Nanobody design against a Bacillales NUDIX domain-containing protein

A phenylalanine on a short strand is the most distinctive residue of this site on the NUDIX domain-containing protein from Bacillales. With a leucine and other phenylalanines, it forms a hydrophobic patch bordered by acidic residues. All structures and outcomes here are computed, with each verdict drawn from a predicted interface and none from a measurement.

Target sequence: MREGIIRPLVICVFQQEDTILVAEGYDPLKEDYFYRPIGGGIEFGESSEEALIREMKEELDTSITDLAYLGTLENIFSFNGNIGHEIVRVYDASFTDNSFNKASTFEGIEDNGELFKVMRLPIQTFRSGELRLVPENLLKLFEVNDIARK

Starting nanobody: QVQLQESGGGLVQAGDSLRLSCAASGRDFRAYRIGWFRQAPGKEREFVAASSRIPLYADSVKGRFTISRNNAKNTVYLQMNSLKPEDTAVYYCVAADIDTGDLGDESDPRTYWGQGTQVTVSS

Structure prediction before any mutation:
Amino acid sequence: MREGIIRPLVICVFQQEDTILVAEGYDPLKEDYFYRPIGGGIEFGESSEEALIREMKEELDTSITDLAYLGTLENIFSFNGNIGHEIVRVYDASFTDNSFNKASTFEGIEDNGELFKVMRLPIQTFRSGELRLVPENLLKLFEVNDIARK
Amino acid sequence: QVQLQESGGGLVQAGDSLRLSCAASGRDFRAYRIGWFRQAPGKEREFVAASSRIPLYADSVKGRFTISRNNAKNTVYLQMNSLKPEDTAVYYCVAADIDTGDLGDESDPRTYWGQGTQVTVSS
């Protein structure tokens, strides 16, 4: 018997013009790629803003500024045959360090040895359906917040 | 404050590899974001790479260069593979305070720079 967990997460889109920053993922059961803004888990006792700031320092050794709360998504999904359930706080922000304007991709290796690839992609790539953006309702949240008009 | 000392440059042939080292001295090595810039003759300094858990690379070096960090030795490395003549430059190690600095702004007076090490790639 498997115990389900609802996970509180924060993500940030880091919009520049009509582009956002996303991490590439792969679902081996569905045999497809998906793309998700970067962020992480919210720890006990911290706000979602505090979690976002902490995650950026841990992963990228950087500060962020101009944080804007975009909304919260309830994300119930299937990944590799398992049901996931997340409550996702969504932000926009800017990096304080200009090095992030000098690279279009960055890559790392996760603890499990898998490649972790982050890239800046046009929002239209997701609106057209060419690439799959998750959580599913993130595009709708962009419309509500007037992010990169159609 | 931090002081930076590069080593490992030299003359190599296209397709060769080199490993640059940047040794940092001073207080609180972990408070600094550390990376590399380069300057080819007659050109502006250009960003190459920045160390972090998810490293950043300039598009021109992605897939060929790898940055890594050893906190126990206060050292950052730049492994440069498949070198091309256009990689010929003086390579500078740079450091900026994670909270207050801007590593990516080559004119920021708060950024610490090494003296540079020459890399020359012949055809």
């Amino acid at each position: 018997m498997r115990e389900g967990i609802i996970r509180p997460l924060v993500i940030c889109v880091f919009q520049q013009e009509d582009t956002i920053l996303v991490a590439e993922g792969y679902d081996p059961l569905k045999e497809d790629y998906f793309y998700r803004p970067i962020g992480g888990g919210i720890e006990f006792g911290e706000s979602s803003e505090e979690a976002l700031i902490r995650e950026m320092k841990e992963e990228l050794d950087t500060s962020i500024t101009d944080l804007a709360y975009l909304g919260t998504l309830e994300n119930i999904f299937s990944f590799n045959g398992n049901i996931g359930h997340e409550i996702v706080r969504v932000y926009d922000a800017s990096f304080t360090d200009n090095s992030f304007n000098k690279a279009s991709t960055f890559e790392g290796i996760e603890d499990n040895g898998e490649l972790f690839k982050v890239m800046r992609l046009p929002i239209q790539t997701f609106r057209s359906g060419e690439l799959r953006l998750v959580p599913e309702n993130l595009l709708k949240l962009f419309e509500v917040n007037d992010i990169a008009r159609k | 404050q931090v002081q930076l000392q590069e080593s490992g440059g030299g003359l190599v042939q296209a397709g060769d590899s080199l490993r640059l080292s940047c040794a940092a001295s001073g207080r609180d090595f972990r408070a600094y974001r550390i990376g590399w810039f380069r300057q080819a003759p007659g050109k502006e300094r250009e960003f190459v790479a920045a160390s972090s858990r998810i490293p950043l690379y300039a598009d021109s070096v992605k897939g060929r260069f790898t940055i890594s960090r050893n906190n126990a030795k206060n050292t950052v490395y730049l492994q440069m593979n498949s070198l091309k003549p256009e990689d010929t430059a003086v390579y500078y190690c740079v450091a900026a305070d994670i909270d207050t600095g801007d590593l990516g702004d080559e004119s920021d007076p708060r950024t610490y720079w090494g003296q540079g090490t020459q890399v020359t790639v012949s055809s």

Numbering runs sequentially along each chain, without an antibody scheme. In the starting model, the binder's CDR2 covers target Leu60, Phe100, Phe106 (the strand phenylalanine) and Phe116, while CDR3 reaches target Lys57, Asp97, Asn98 and Lys102.

1. The first candidate combines A58E and D59F in CDR2. Binder Ala58 grazes target Lys102, and binder Asp59 hydrogen-bonds to target Ser104. It underperforms the starting design by a wide margin in silico and has no reliable pose. Losing the polar link to Ser104 may contribute, but the replacements are not tested separately.

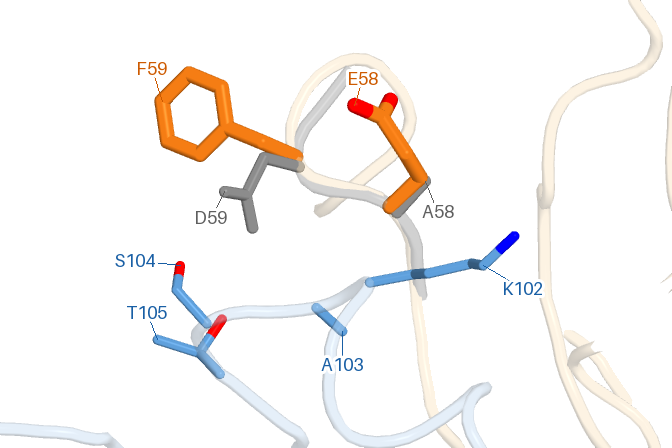
A58E and D59F laid onto the earlier pose near target Lys102, Ser104 and Thr105, with old side chains gray, new ones orange and target residues blue. In every panel, a dashed line is a polar contact in that particular model; a bond that most other predictions lack is treated as absent in the text.

2. I54V shortens a binder residue that rests against target Leu60, Phe106 and Phe116 and pairs with the Glu59 backbone, while D99E lengthens the salt-bridge partner of target Lys57. The candidate comes out ahead in the prediction and becomes the running best. Val54 keeps the hydrophobic contacts and adds target Glu107, though the backbone bond goes. Glu99 keeps the salt bridge but lies near the like charge of target Asp61. A compact side chain may suit the patch better, although either replacement could be responsible.

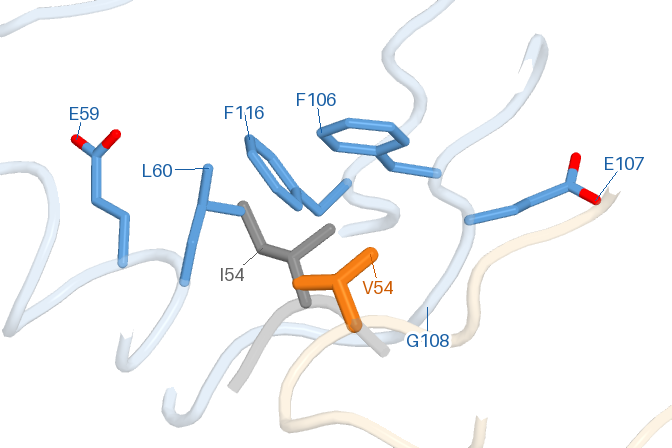
I54V beside target Leu60, Phe106, Glu107 and Phe116.

3. A96T changes a CDR3 alanine that has no lasting contact with the target. Predicted affinity is lower than for the running best. Thr96 only brushes target Asp97, and binder Glu99 loses its salt bridge to target Lys57, suggesting that the branched side chain shifts the loop.

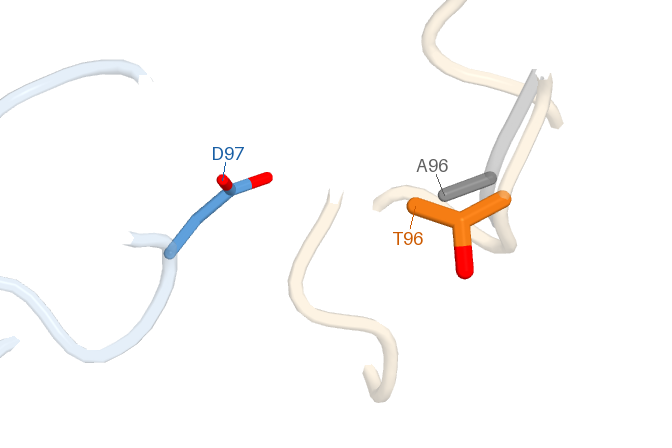
A96T beside target Asp97.

4. Y57L replaces a CDR2 tyrosine whose backbone pairs with target Ser104 and Thr105. This candidate underperforms in silico. Leu57 keeps the Ser104 bond but loses Thr105, and the backbone bonds from binder Pro55 to target Glu107 and binder Asp59 to target Ser104 disappear. Tyrosine, which favors extended strands, may help hold this segment in register.

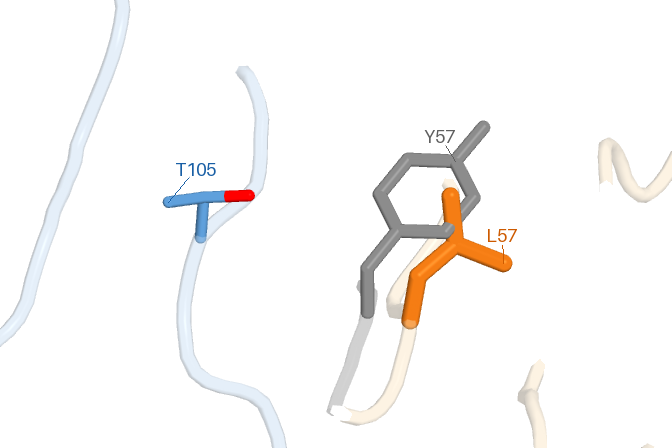
Y57L beside target Thr105.

5. V54M and L56D come together. Binder Val54 touches target Leu60, Phe106, Glu107 and Phe116, and binder Leu56 lies against target Ser99, Phe100 and Phe106. The pair falls far behind in the prediction, with no dependable placement on the target. Burying a carboxylate among phenylalanines is probably costly, though the methionine may also contribute.

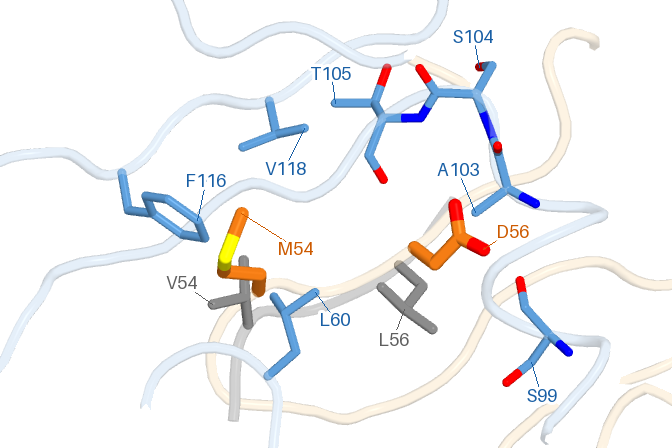
V54M and L56D laid onto the earlier pose near target Leu60, Ser99, Ala103 and Phe116.

6. S52G and R53K alter CDR2 neighbors that hydrogen-bond to the target backbone, Ser52 at Leu60 and Arg53 at Lys57 and Glu58. Arg53 also touches target Asp61. Predicted affinity is higher, and both replacements join the running best. Gly52 makes no persistent contact, while Lys53 retains Glu58 and Asp61. Binder Asp59 and Lys62 gain hydrogen bonds to target Ser104 and Thr105, respectively, although binder Val54 loses some packing. A more flexible loop may settle better along the target strand.

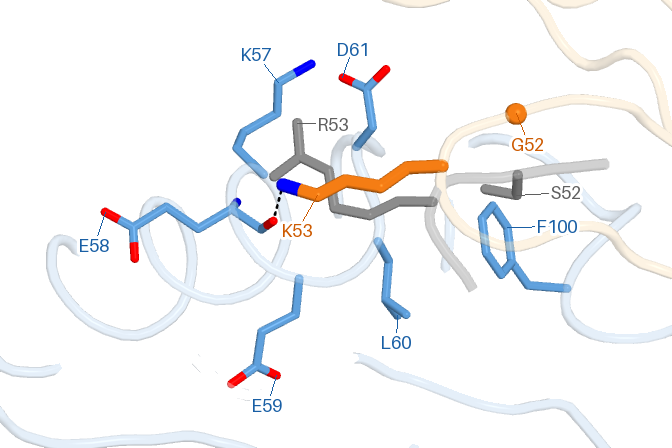
S52G and R53K beside target Lys57, Glu58, Leu60 and Asp61.

7. A50L enlarges a CDR2 residue in only glancing contact with target Ser99. The candidate underperforms the running best heavily in silico. Its pose is uncertain, so contacts offer no explanation, but there may be too little room for leucine.

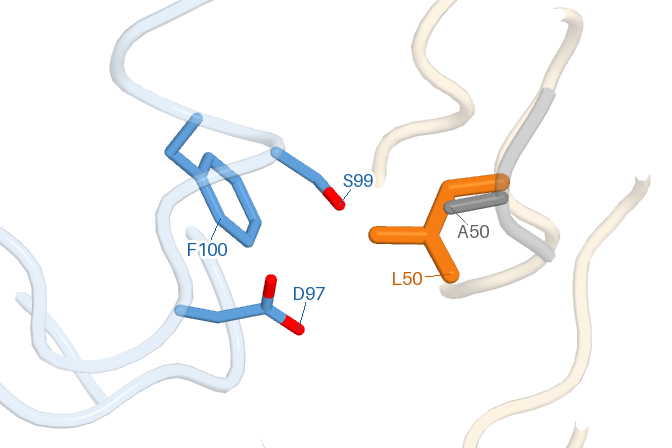
A50L near target Asp97, Ser99 and Phe100.

8. D102A and G104L both fall in CDR3. Binder Asp102 hydrogen-bonds to target Asn98 and lies against Asp97 despite their shared charge, and the backbone of binder Gly104 bonds to that same aspartate. Predicted affinity is far lower, and no trustworthy pose emerges. Alanine cannot make side-chain hydrogen bonds and leucine restricts the backbone more than glycine, so either could disrupt the loop.

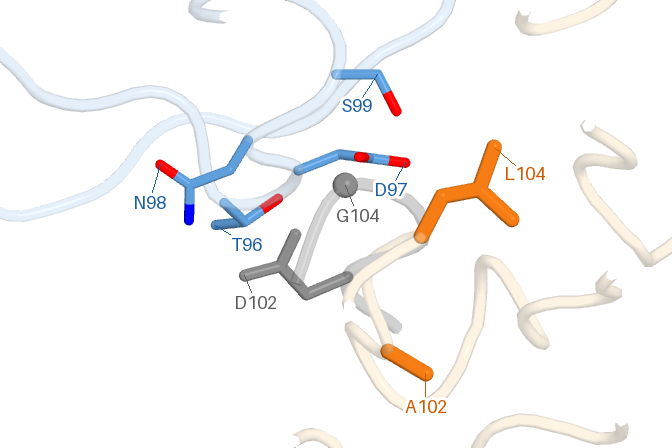
D102A and G104L laid onto the earlier pose near target Asp97, Asn98 and Ser99.

9. L56W is paired with Y57G. In the running best, binder Leu56 contacts target Ser99, Phe100, Ala103 and Phe106, while binder Tyr57 skims target Lys102 and Ala103. The candidate comes out far behind in the prediction. Trp56 keeps those neighbors and hydrogen-bonds to Ser99, and Gly57 pairs with the target backbone at Ser104 and Thr105, but binder Val54 loses Phe106. These contacts hardly explain so large a drop; crowding by tryptophan or a looser strand is possible.

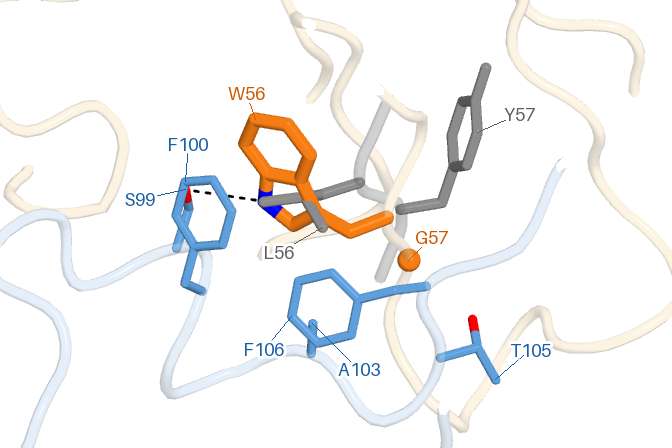
L56W and Y57G beside target Ser99, Phe100, Thr105 and Phe106.

10. D102W alone replaces the binder aspartate that meets target Asp97 and Asn98. Predicted affinity is much lower, and the binder cannot be placed with confidence. The bulky indole probably fits poorly where a short polar group made hydrogen bonds.

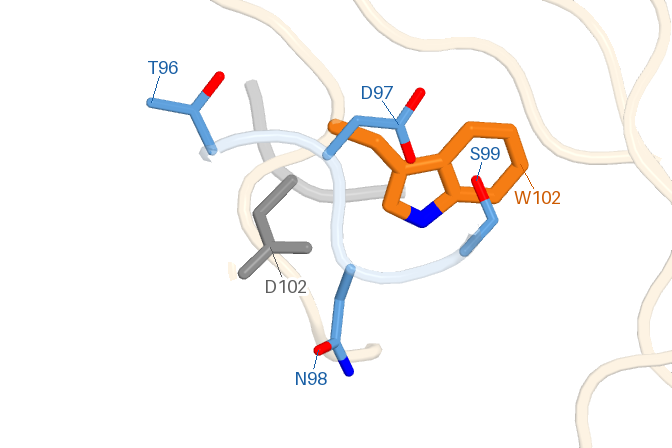
D102W near target Thr96, Asp97 and Asn98.

11. V54M, on its own, changes the binder valine now touching target Leu60 and Phe106. It greatly underperforms in silico. Met54 reaches further, adding target Glu107, Phe116 and Val118, and binder Tyr57 gains backbone pairing. However, hydrogen bonds from binder Asp59 to the target Ser104 backbone and from binder Lys62 to target Thr105 are lost. The longer side chain may displace CDR2, so touching more of the patch need not mean fitting it better.

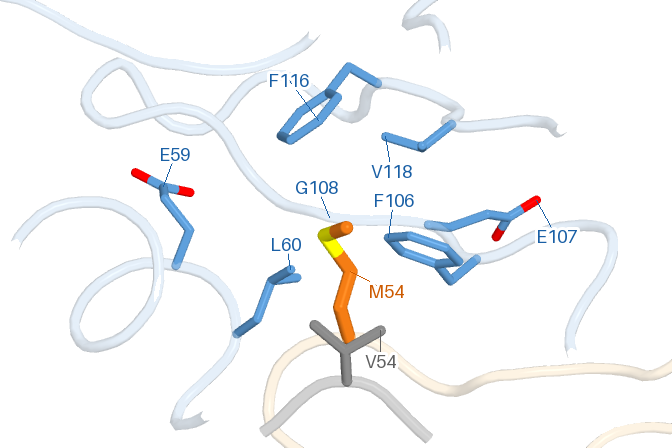
V54M beside target Leu60, Phe106, Phe116 and Val118.

12. P55M replaces a CDR2 proline in faint contact with target Phe106. The candidate outperforms the running best in silico and takes its place. Met55 forms a backbone hydrogen bond with target Glu107, while binder Val54 trades target Phe106 for Phe116. Binder Asp59 and Lys62 lose the same bonds as in candidate 11, so that loss alone cannot explain the drop there. Removing proline frees a backbone amide for strand pairing, which may matter more than the methionine side chain.

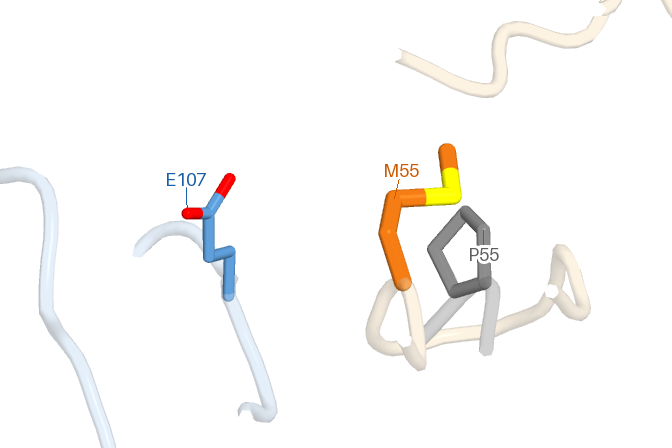
P55M beside target Glu107.

13. K53R and D102N are combined. Binder Lys53 bonds to the backbone of target Glu58 and touches Glu59 and Asp61, while binder Asp102 still meets target Asp97 and Asn98. Predicted affinity is essentially unchanged, and the running best stays. Arg53 makes similar contacts, with target Leu60 in place of Glu59. Asn102 bonds to the backbone of target Thr96 and Asn98 without the charge repulsion. Both replacements appear tolerated, though opposing effects could cancel.

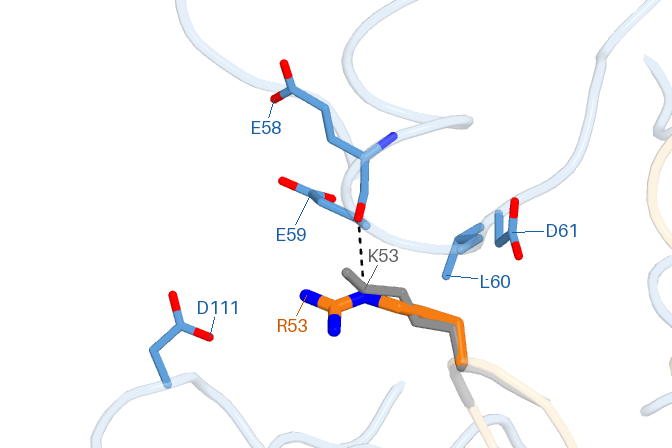
K53R beside target Glu58, Glu59, Leu60 and Asp61.

14. L56F replaces the binder leucine nestled among target Ser99, Phe100, Ala103 and Phe106. It comes out behind in the prediction. Phe56 touches the same residues, but binder Tyr57 loses contact with target Glu107, and binder Glu106 loses its salt bridge to target Lys102. The larger ring may nudge nearby parts of the interface apart.

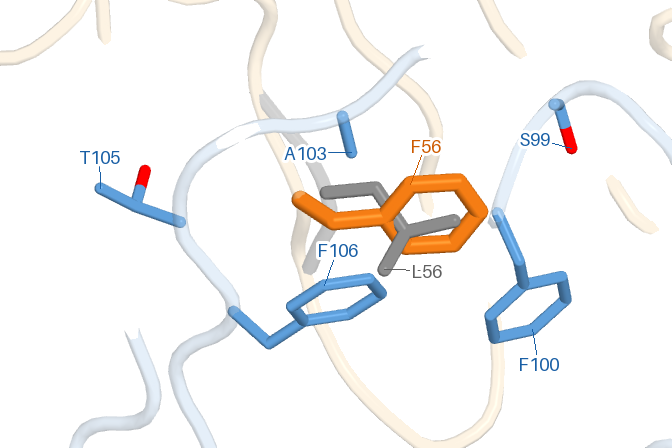
L56F beside target Ser99, Phe100, Ala103 and Phe106.

15. L56F returns alongside Y57E. Binder Leu56 occupies the same hollow, while binder Tyr57 pairs with the backbone of target Ser104 and Thr105 and leans on Glu107. This candidate underperforms the running best in silico. Phe56 keeps leucine's neighbors, but Glu57 loses the pairing and merely grazes target Ala103, and binder Asp59 loses contacts with Ser104. Repulsion from target Glu107 is plausible, although L56F already falls behind alone.

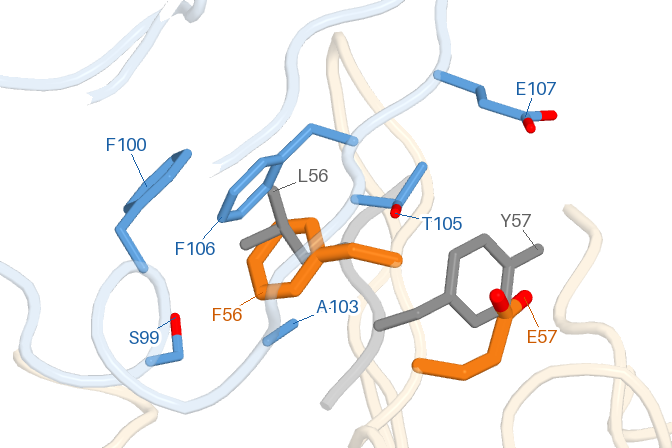
L56F and Y57E beside target Phe100, Thr105, Phe106 and Glu107.

The overall best is candidate 12, which carries S52G, R53K, I54V, P55M and D99E. Its predicted affinity is far higher than that of the starting nanobody, and its interface is modelled with confidence.

Final nanobody: QVQLQESGGGLVQAGDSLRLSCAASGRDFRAYRIGWFRQAPGKEREFVAASGKVMLYADSVKGRFTISRNNAKNTVYLQMNSLKPEDTAVYYCVAADIETGDLGDESDPRTYWGQGTQVTVSS

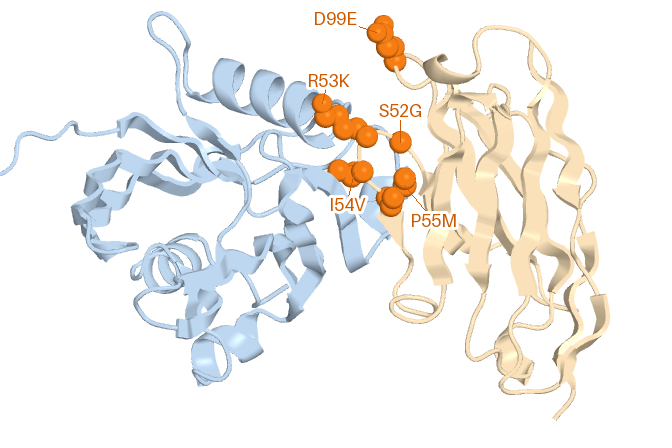
The final complex, with the target pale blue, the binder pale orange and side chains that differ from the start as orange spheres.

The predictions favor compact aliphatic side chains on the target's hydrophobic patch: binder Val54 against Leu60, Phe100 and Phe116, and binder Leu56 against Phe100 and Phe106. They also favor a CDR2 backbone paired with the target strand from Ser104 to Glu107, with methionine over proline at binder position 55, tyrosine at 57, and Asp59 retained as a partner for Ser104. Binder Gly52 with Lys53, and Val54 with Glu99, are supported as gains only in those pairs.

Around the patch, the favored contacts are largely polar. Binder Arg33 and Glu106, neither of them varied, form salt bridges with target Asp97 and Lys102, and the backbone of binder Leu103 and Gly104 also bonds to Asp97. Binder position 102 appears to suit a short hydrogen-bonding side chain, aspartate or perhaps asparagine. The predictions argue against added bulk at binder positions 50, 54, 56, 96 and 102, and against leucine at 57. Acidic residues at 56 to 58, phenylalanine at 59 and leucine at 104 also warrant caution, though that evidence comes only from combined replacements.